# Edits to a minibinder against a DUF4864 domain-containing protein

The target is a DUF4864 domain-containing protein from Hyphomicrobiales.

Target sequence: MMMSMRIGVALFLTAGLLAAPAMAQQDVKTEVAGLAKDVIEQQIAAFLNDDATTAYSFASPEIKSVFPNAERFFEMVKKSYGPVYRPGNYAFGRHQVSPDGTVAYQEVLISAPDGKDWAVYYELKRQRDGQFAINGVRIKRETNSQGI

Starting binder sequence: MSDLFTEKELYYIAKQQFKGYLSGGFPFDDFSKEDIKEKIEEFKSEFPELVKQNVDVDKLFSKVKDELWEEYEEEKEELNQ

This is the structural model for those sequences.
């Protein structure tokens, strides 16, 4: 009877397909999260060294279309992103990766030297060469009104 | 001239920071449309130099709020698959 062979083959193929996609997505999320953190760390280090050229190199094409050189970009960061330009201490918070692995979101918690606390939300996009570039940075003052 | 941002640069900075106040800690935290007025005033208090440098905060929020809300809901659904 051919019925028993069809059931066995279909069952193995179905189980294999379901498991494989889930495992691949988990590996991509872990890898992408690590790559995003590395890019953020290198850009913050460039800010701390006043290395405008290196800091600018991590910016996405969209950012570069608005700020056409490293000097304009660096001026923007100093004037509008002070907590990132001169963090006192910072730590990585939560992260998320898009299902296709092309967009990474990273929370960074910053204690600024002036005593203000900030949450900083990075969006990074995978480029054609496979490297991630910083495509957006949002800062939000952490008001500790309940505990401070 | 080097002390001031261009209009294109100012618009980018202001829109990016407004996105932070509208979407909050996306994708990690939710925000509510009902808090729009409070978010506008909070932005003005934290970024007074953008307001002084010719950023029309109320016009920007009025123009982009529905687009940013739709983008937020779309991204939230994609991430929560």
């Amino acid at each position: 009877m051919m019925m028993s062979m069809r059931i066995g083959v279909a069952l193995f193929l179905t189980a294999g397909l379901l498991a494989a996609p889930a495992m691949a997505q988990q590996d991509v999320k872990t890898e992408v999260a690590g790559l995003a953190k590395d890019v953020i760390e290198q850009q913050i280090a460039a800010f701390l060294n006043d290395d405008a050229t290196t800091a600018y190199s991590f910016a996405s094409p969209e950012i570069k279309s608005v700020f056409p050189n490293a000097e304009r970009f660096f001026e923007m960061v100093k004037k509008s992103y002070g907590p990132v330009y001169r963090p006192g201490n910072y730590a990585f918070g939560r992260h998320q990766v898009s299902p296709d692995g092309t967009v990474a979101y990273q929370e960074v918690l910053i204690s600024a030297p002036d005593g203000k606390d900030w949450a900083v939300y990075y969006e990074l996009k995978r480029q054609r060469d496979g490297q991630f570039a910083i495509n957006g940075v949002r800062i939000k003052r952490e008001t500790n009104s309940q505990g401070i | 001239m080097s002390d001031l941002f261009t209009e294109k640069e100012l618009y980018y900075i202001a829109k990016q920071q407004f996105k932070g106040y509208l979407s909050g800690g996306f994708p990690f935290d939710d925000f509510s449309k009902e808090d729009i007025k409070e978010k506008i005033e909070e932005f003005k208090s934290e970024f007074p130099e953008l307001v002084k440098q010719n950023v029309d905060v109320d016009k920007l929020f009025s123009k982009v709020k529905d687009e940013l809300w739709e983008e937020y809901e779309e991204e939230k659904e994609e991430l929560n698959q």

All structures and outcomes below come from a predictive model, and real binding may differ.

## 1. F to T at position 28

This variant's predicted binding parallels that of the reference, the best design so far and initially the starting binder. The loop residue F28 lies against target R94, H95, Y105, E107 and Y121, whereas T28 hydrogen-bonds to target Q96. New polar contacts, including some near the binder's N-terminus, may offset the lost packing. The edit is not kept.

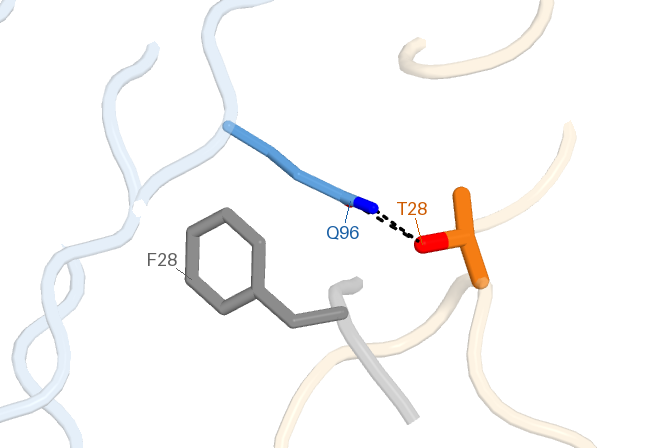
F to T at position 28, with the old binder overlaid on the new pose: old side chain gray, new one orange, target Q96 blue. Each close-up shows one of several predicted models, with close polar atoms joined by dashes; the text follows the consensus of the predictions, so the two can differ.

## 2. E to R at position 9, F to V at position 28

The model expects binding to fall sharply, and cannot place the variant reliably. In the reference, E9 of helix 1 touches target F67 and forms a salt bridge with target R72. Arginine would probably repel R72, although the smaller side chain at 28 may also contribute.

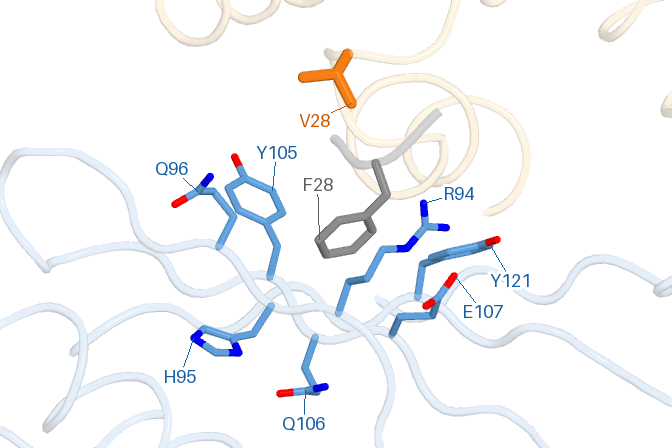
F to V at position 28, overlaid on the earlier pose near target R94, H95, Y105 and Y121.

## 3. L to I at position 79

Were the binder to take this edit, predicted binding would be essentially unchanged. In helix 3, I79 retains leucine's contact with target Y105 and adds Q96, suggesting that either isomer fits. The reference keeps L79.

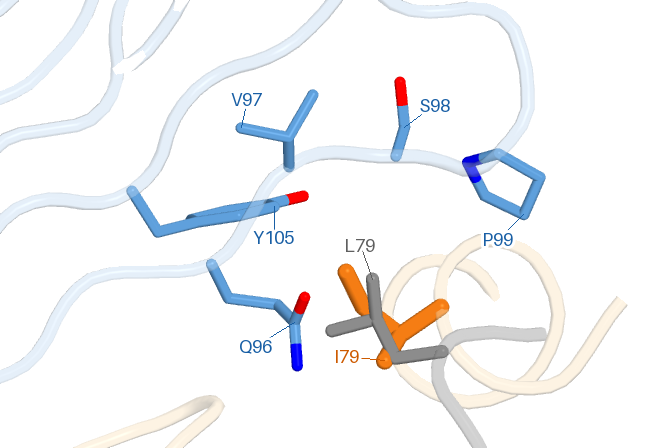
L to I at position 79, beside target Q96 and Y105.

## 4. E to W at position 9, Q to L at position 16

This pair rates as a heavy loss for predicted binding, and no dependable pose emerges. Tryptophan cannot form the salt bridge to target R72, while leucine removes an amide that grazes target Y81 and N135 through R138. The two effects cannot be separated.

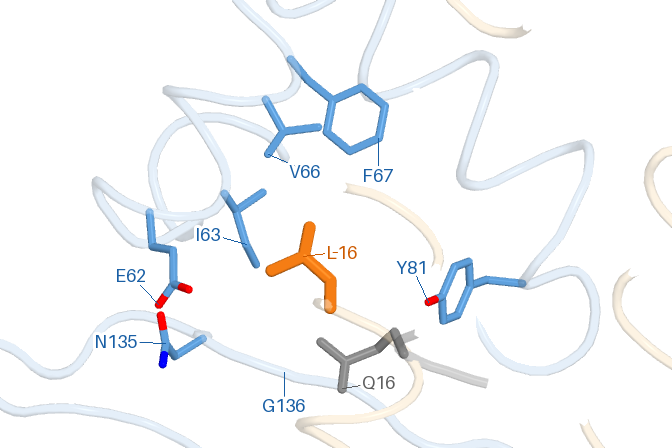
Q to L at position 16, near target Y81, N135 and G136.

## 5. Y to W at position 12

Modelled binding here is on par with the reference. Both rings rest on the hydrophobic target residues I63, V66 and F67. The larger indole also reaches target M76 without evident benefit, so Y12 stays in helix 1.

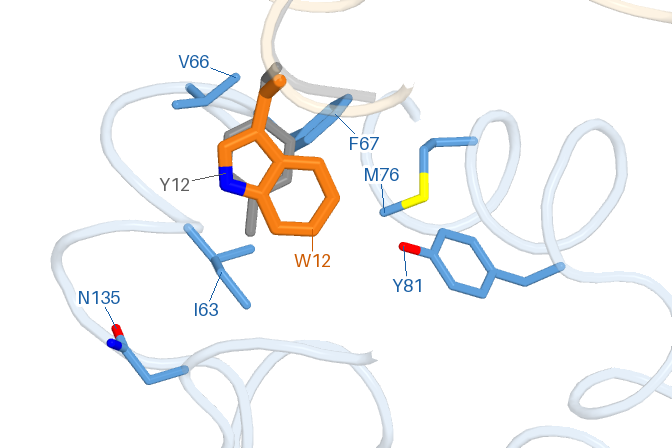
Y to W at position 12, with target I63, V66, F67 and M76.

## 6. E to D at position 9, F to Y at position 47

The variant is predicted to underperform the reference badly, and its placement is uncertain. Aspartate keeps the charge but may be too short to pair well with target R72. Alternatively, the hydroxyl added in helix 2 may disturb the contact between binder position 47 and target I139.

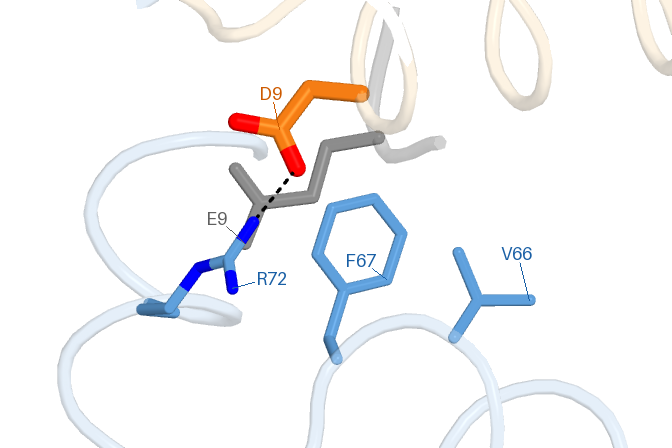
E to D at position 9, with target V66, F67 and R72.

## 7. E to L at position 75

Binding is expected to hold. Either side chain in helix 3 only skims target Y105, so leucine probably finds little surface to bury. The binder retains E75.

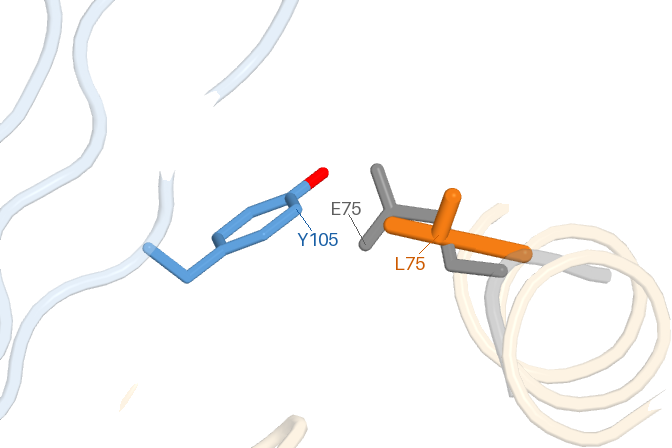
E to L at position 75, near target Y105.

## 8. Y to W at position 12, Q to N at position 16

Adopting both edits would leave computed binding about level. W12 extends to target M76 and Y81, and N16 hydrogen-bonds to the backbone of target V137. Binder F26 loses its backbone bond to target R138, perhaps cancelling these gains. Neither edit is kept.

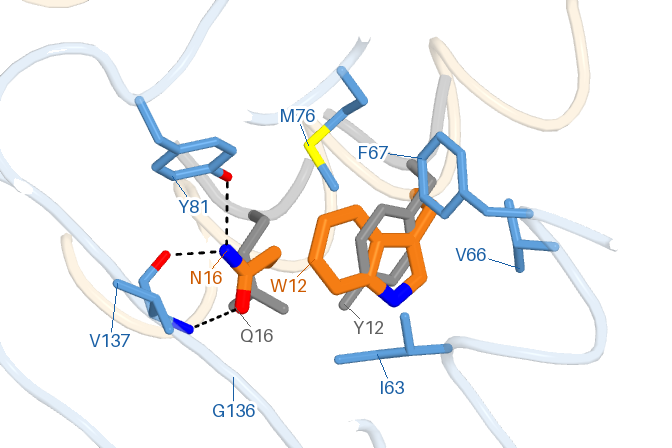
Y to W at position 12 and Q to N at position 16, with target M76, Y81 and V137.

## 9. V to I at position 51

This edit counts as a gain in predicted binding, and the variant becomes the reference. Neither residue at this helix 2 position touches the target consistently, so the contacts do not explain the result.

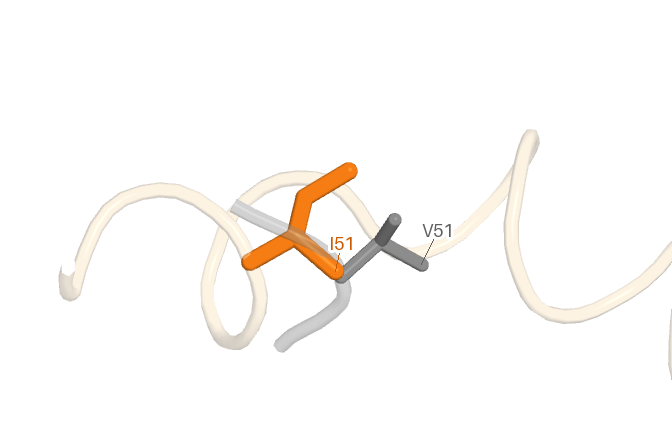
V to I at position 51, with no target residue close enough to draw.

## 10. E to S at position 9

Here, modelled binding is far weaker than that of the reference. S9 still meets target F67 but loses V66 and the salt bridge to R72. Hydrogen bonds from binder L4 to target R72 and from binder Q17 to target S80 also disappear. This isolated edit suggests that glutamate's charge and reach matter, consistent with the arginine, tryptophan and aspartate variants.

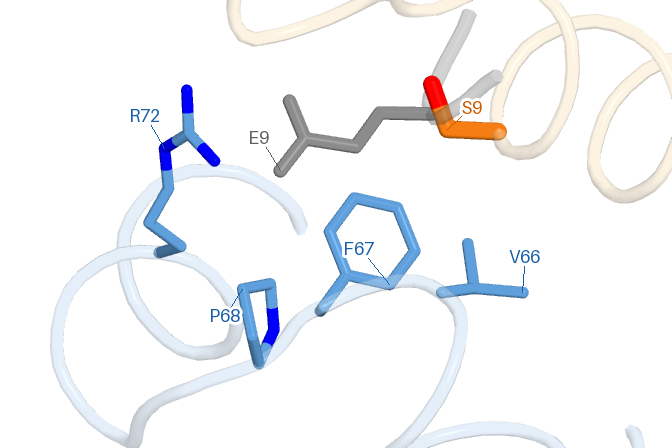
E to S at position 9, with target V66, F67 and R72.

## 11. L to E at position 4, Q to L at position 17, E to L at position 78

The variant outperforms the reference in predicted binding, and all three edits carry forward. E4 preserves the backbone bond to target R72. L17 gives up a hydrogen bond to target S80 but stays against I139. Where E78 had only glancing contact, L78 settles on target S98 and V103. Added hydrophobic packing is a plausible cause, though no edit is tested alone.

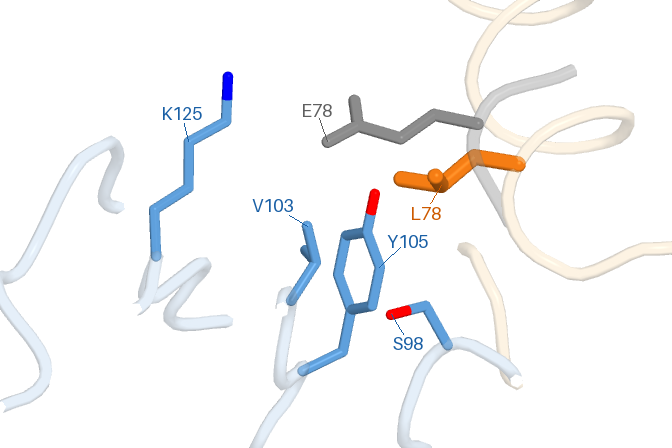
E to L at position 78, with target S98, V103 and Y105.

## 12. G to F at position 20, F to H at position 47

The model expects binding to decline. F20 presses on target Y121, R138, I139 and K140, where glycine made little contact, and H47 gains target I139. The added contacts do not account for the loss, though a bulky ring might strain the fit of helix 1.

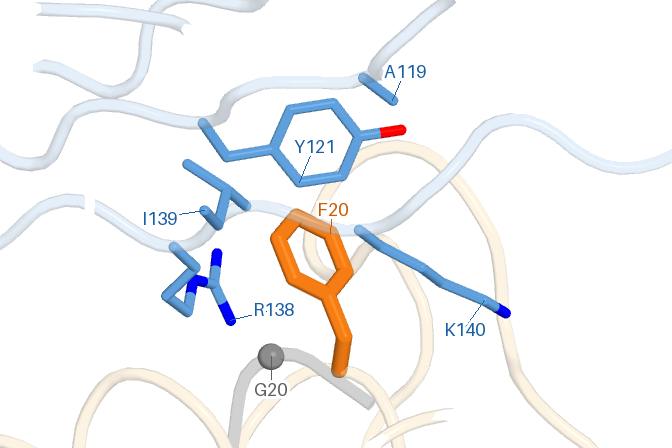
G to F at position 20, with target Y121, R138, I139 and K140.

## 13. L to F at position 17, L to E at position 78

These edits would bring a large loss of predicted binding. F17 scarcely reaches target I139, and E78 lets go of target S98 and V103. Leucine appears to fit these sites better, but each edit's share is unresolved.

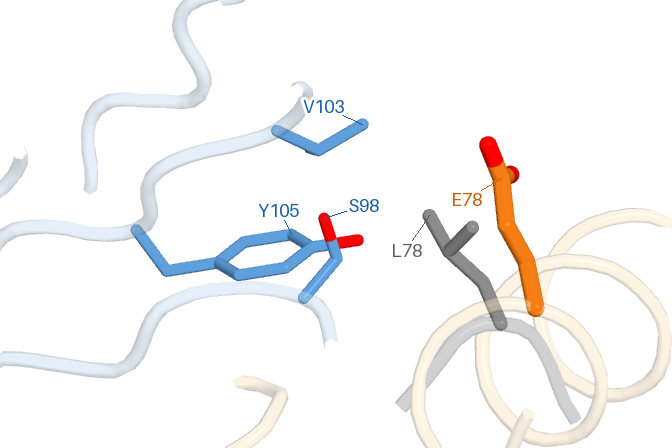
L to E at position 78, with target S98, V103 and Y105.

## 14. L to I at position 78, L to P at position 79

This pair rates as a severe setback for computed binding. The two leucines cover target Q96, S98, V103 and Y105, whereas neither replacement holds a lasting contact. Proline and beta-branched isoleucine both favor helices less than leucine does, so the end of helix 3 may fray.

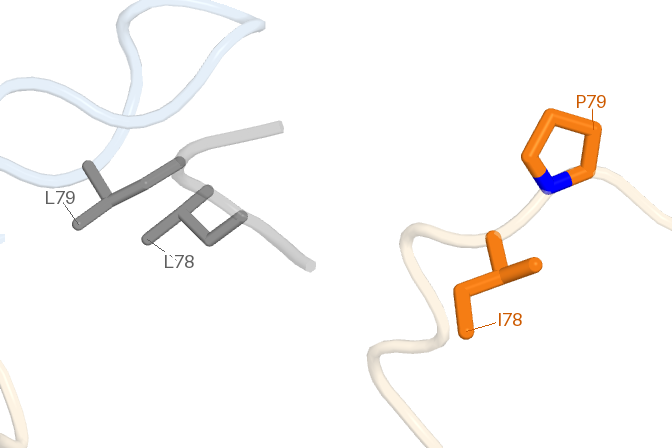
L to I at position 78 and L to P at position 79, with the old binder overlaid on the new pose and no target residue close enough to draw.

## 15. F to E at position 5, Q to N at position 16, L to W at position 78

Predicted binding for this variant is weaker than that of the reference. E5 abandons the contacts of the loop's phenylalanine with target E75, M76 and K79, while N16 remains peripheral. W78 spreads over target Q96 through P99 and Y105 but leaves V103. The lost packing at position 5 may outweigh that broader coverage.

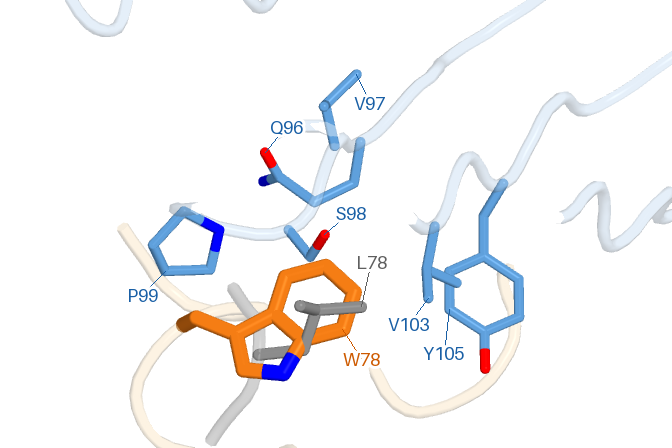
L to W at position 78, with the old binder overlaid on the new pose near target Q96, S98, P99 and Y105.

## 16. Q to N at position 16, P to V at position 27

The variant surpasses the reference in modelled binding and replaces it. N16, like glutamine, only brushes target Y81 and G136 through R138. In the loop, V27 keeps target Y105 but releases Q96. Elsewhere, binder Y12 gains a hydrogen bond to the backbone of target N135, and the backbone of binder Y21 gains one to target K140. The benefit may therefore be indirect, and cannot be assigned to either edit.

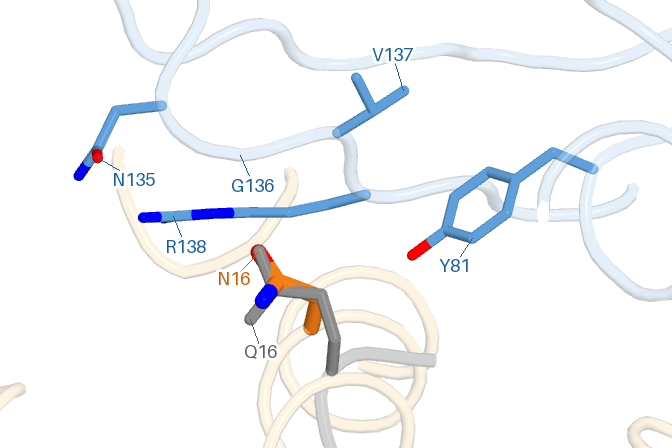
Q to N at position 16, with target Y81 and N135 through R138.

## 17. E to S at position 4, L to I at position 17, L to V at position 79

Binding is expected to drop steeply. S4 loses the backbone bond to target R72, I17 keeps target I139 but loses Y81, and V79 retreats from target Q96 and Y105. The newly gained bonds of binder Y12 and Y21 are also lost, although other contacts form. The beta-branched residues may fill these sites less well than leucine.

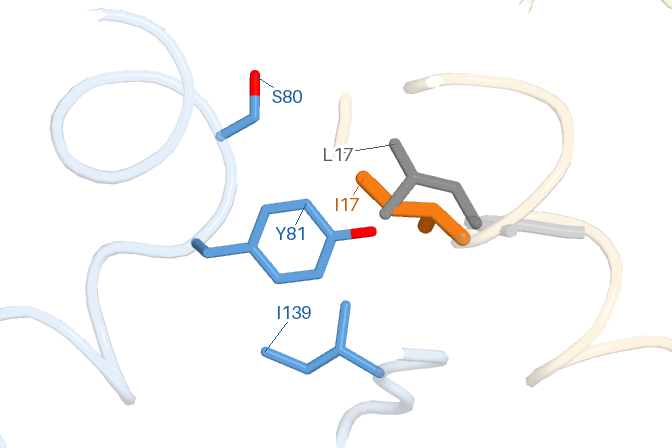
L to I at position 17, with target S80, Y81 and I139.

## 18. Y to W at position 12

On the current reference, this edit would cause a large loss of predicted binding. W12 again adds target M76 and Y81, but the bond to target N135 disappears, as does the bond from binder Y21 to target K140. Y12 lacked the N135 bond in the reference for variants 5 and 8, which may explain why tryptophan is tolerated there.

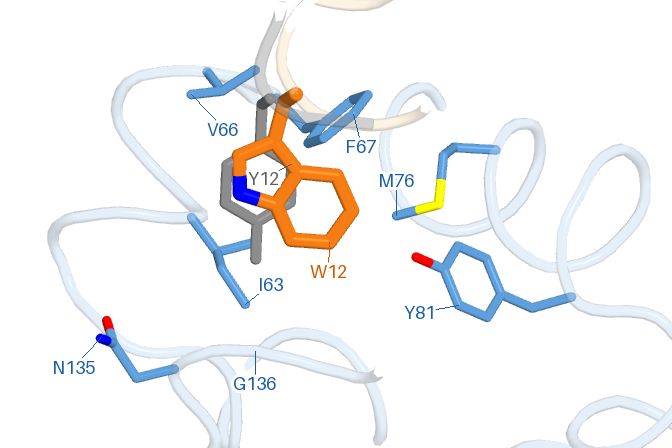
Y to W at position 12, with target F67, M76, Y81 and N135.

## Final design and target preferences

Variant 16 is the best design, with a confidently modelled interface and far better predicted binding than the start. It carries L to E at position 4, Q to N at 16, Q to L at 17, P to V at 27, V to I at 51 and E to L at 78.

Final binder sequence: MSDEFTEKELYYIAKNLFKGYLSGGFVFDDFSKEDIKEKIEEFKSEFPELIKQNVDVDKLFSKVKDELWEEYEEEKELLNQ

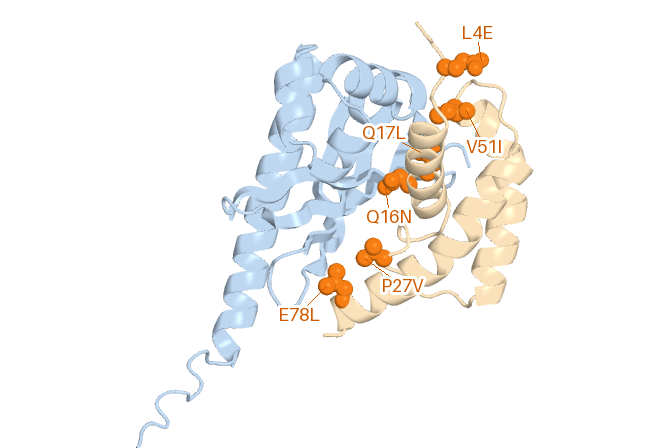
The final complex, with the target pale blue, the binder pale orange and the changed side chains as orange spheres.

The predictions favor glutamate at binder position 9, paired with target R72; every variant that replaces it fares far worse. Around it, binder F5, Y12 and I13 cover the hydrophobic patch of target I63, V66, F67 and M76, with tyrosine preferred at 12 once it bonds to target N135. Combined edits point to leucine at 17 for target Y81 and I139, and at 78 for target S98 and V103. Leucine or isoleucine at 79 suits target Q96 and Y105, and isoleucine at 51 helps without steady contact.

The predictions argue against charge at 5 or 78 and proline or valine at 79, although these too come from combined edits. Variants with larger rings at 12, 20 or 78 add contacts without improving predicted binding, so fit appears to matter more than bulk.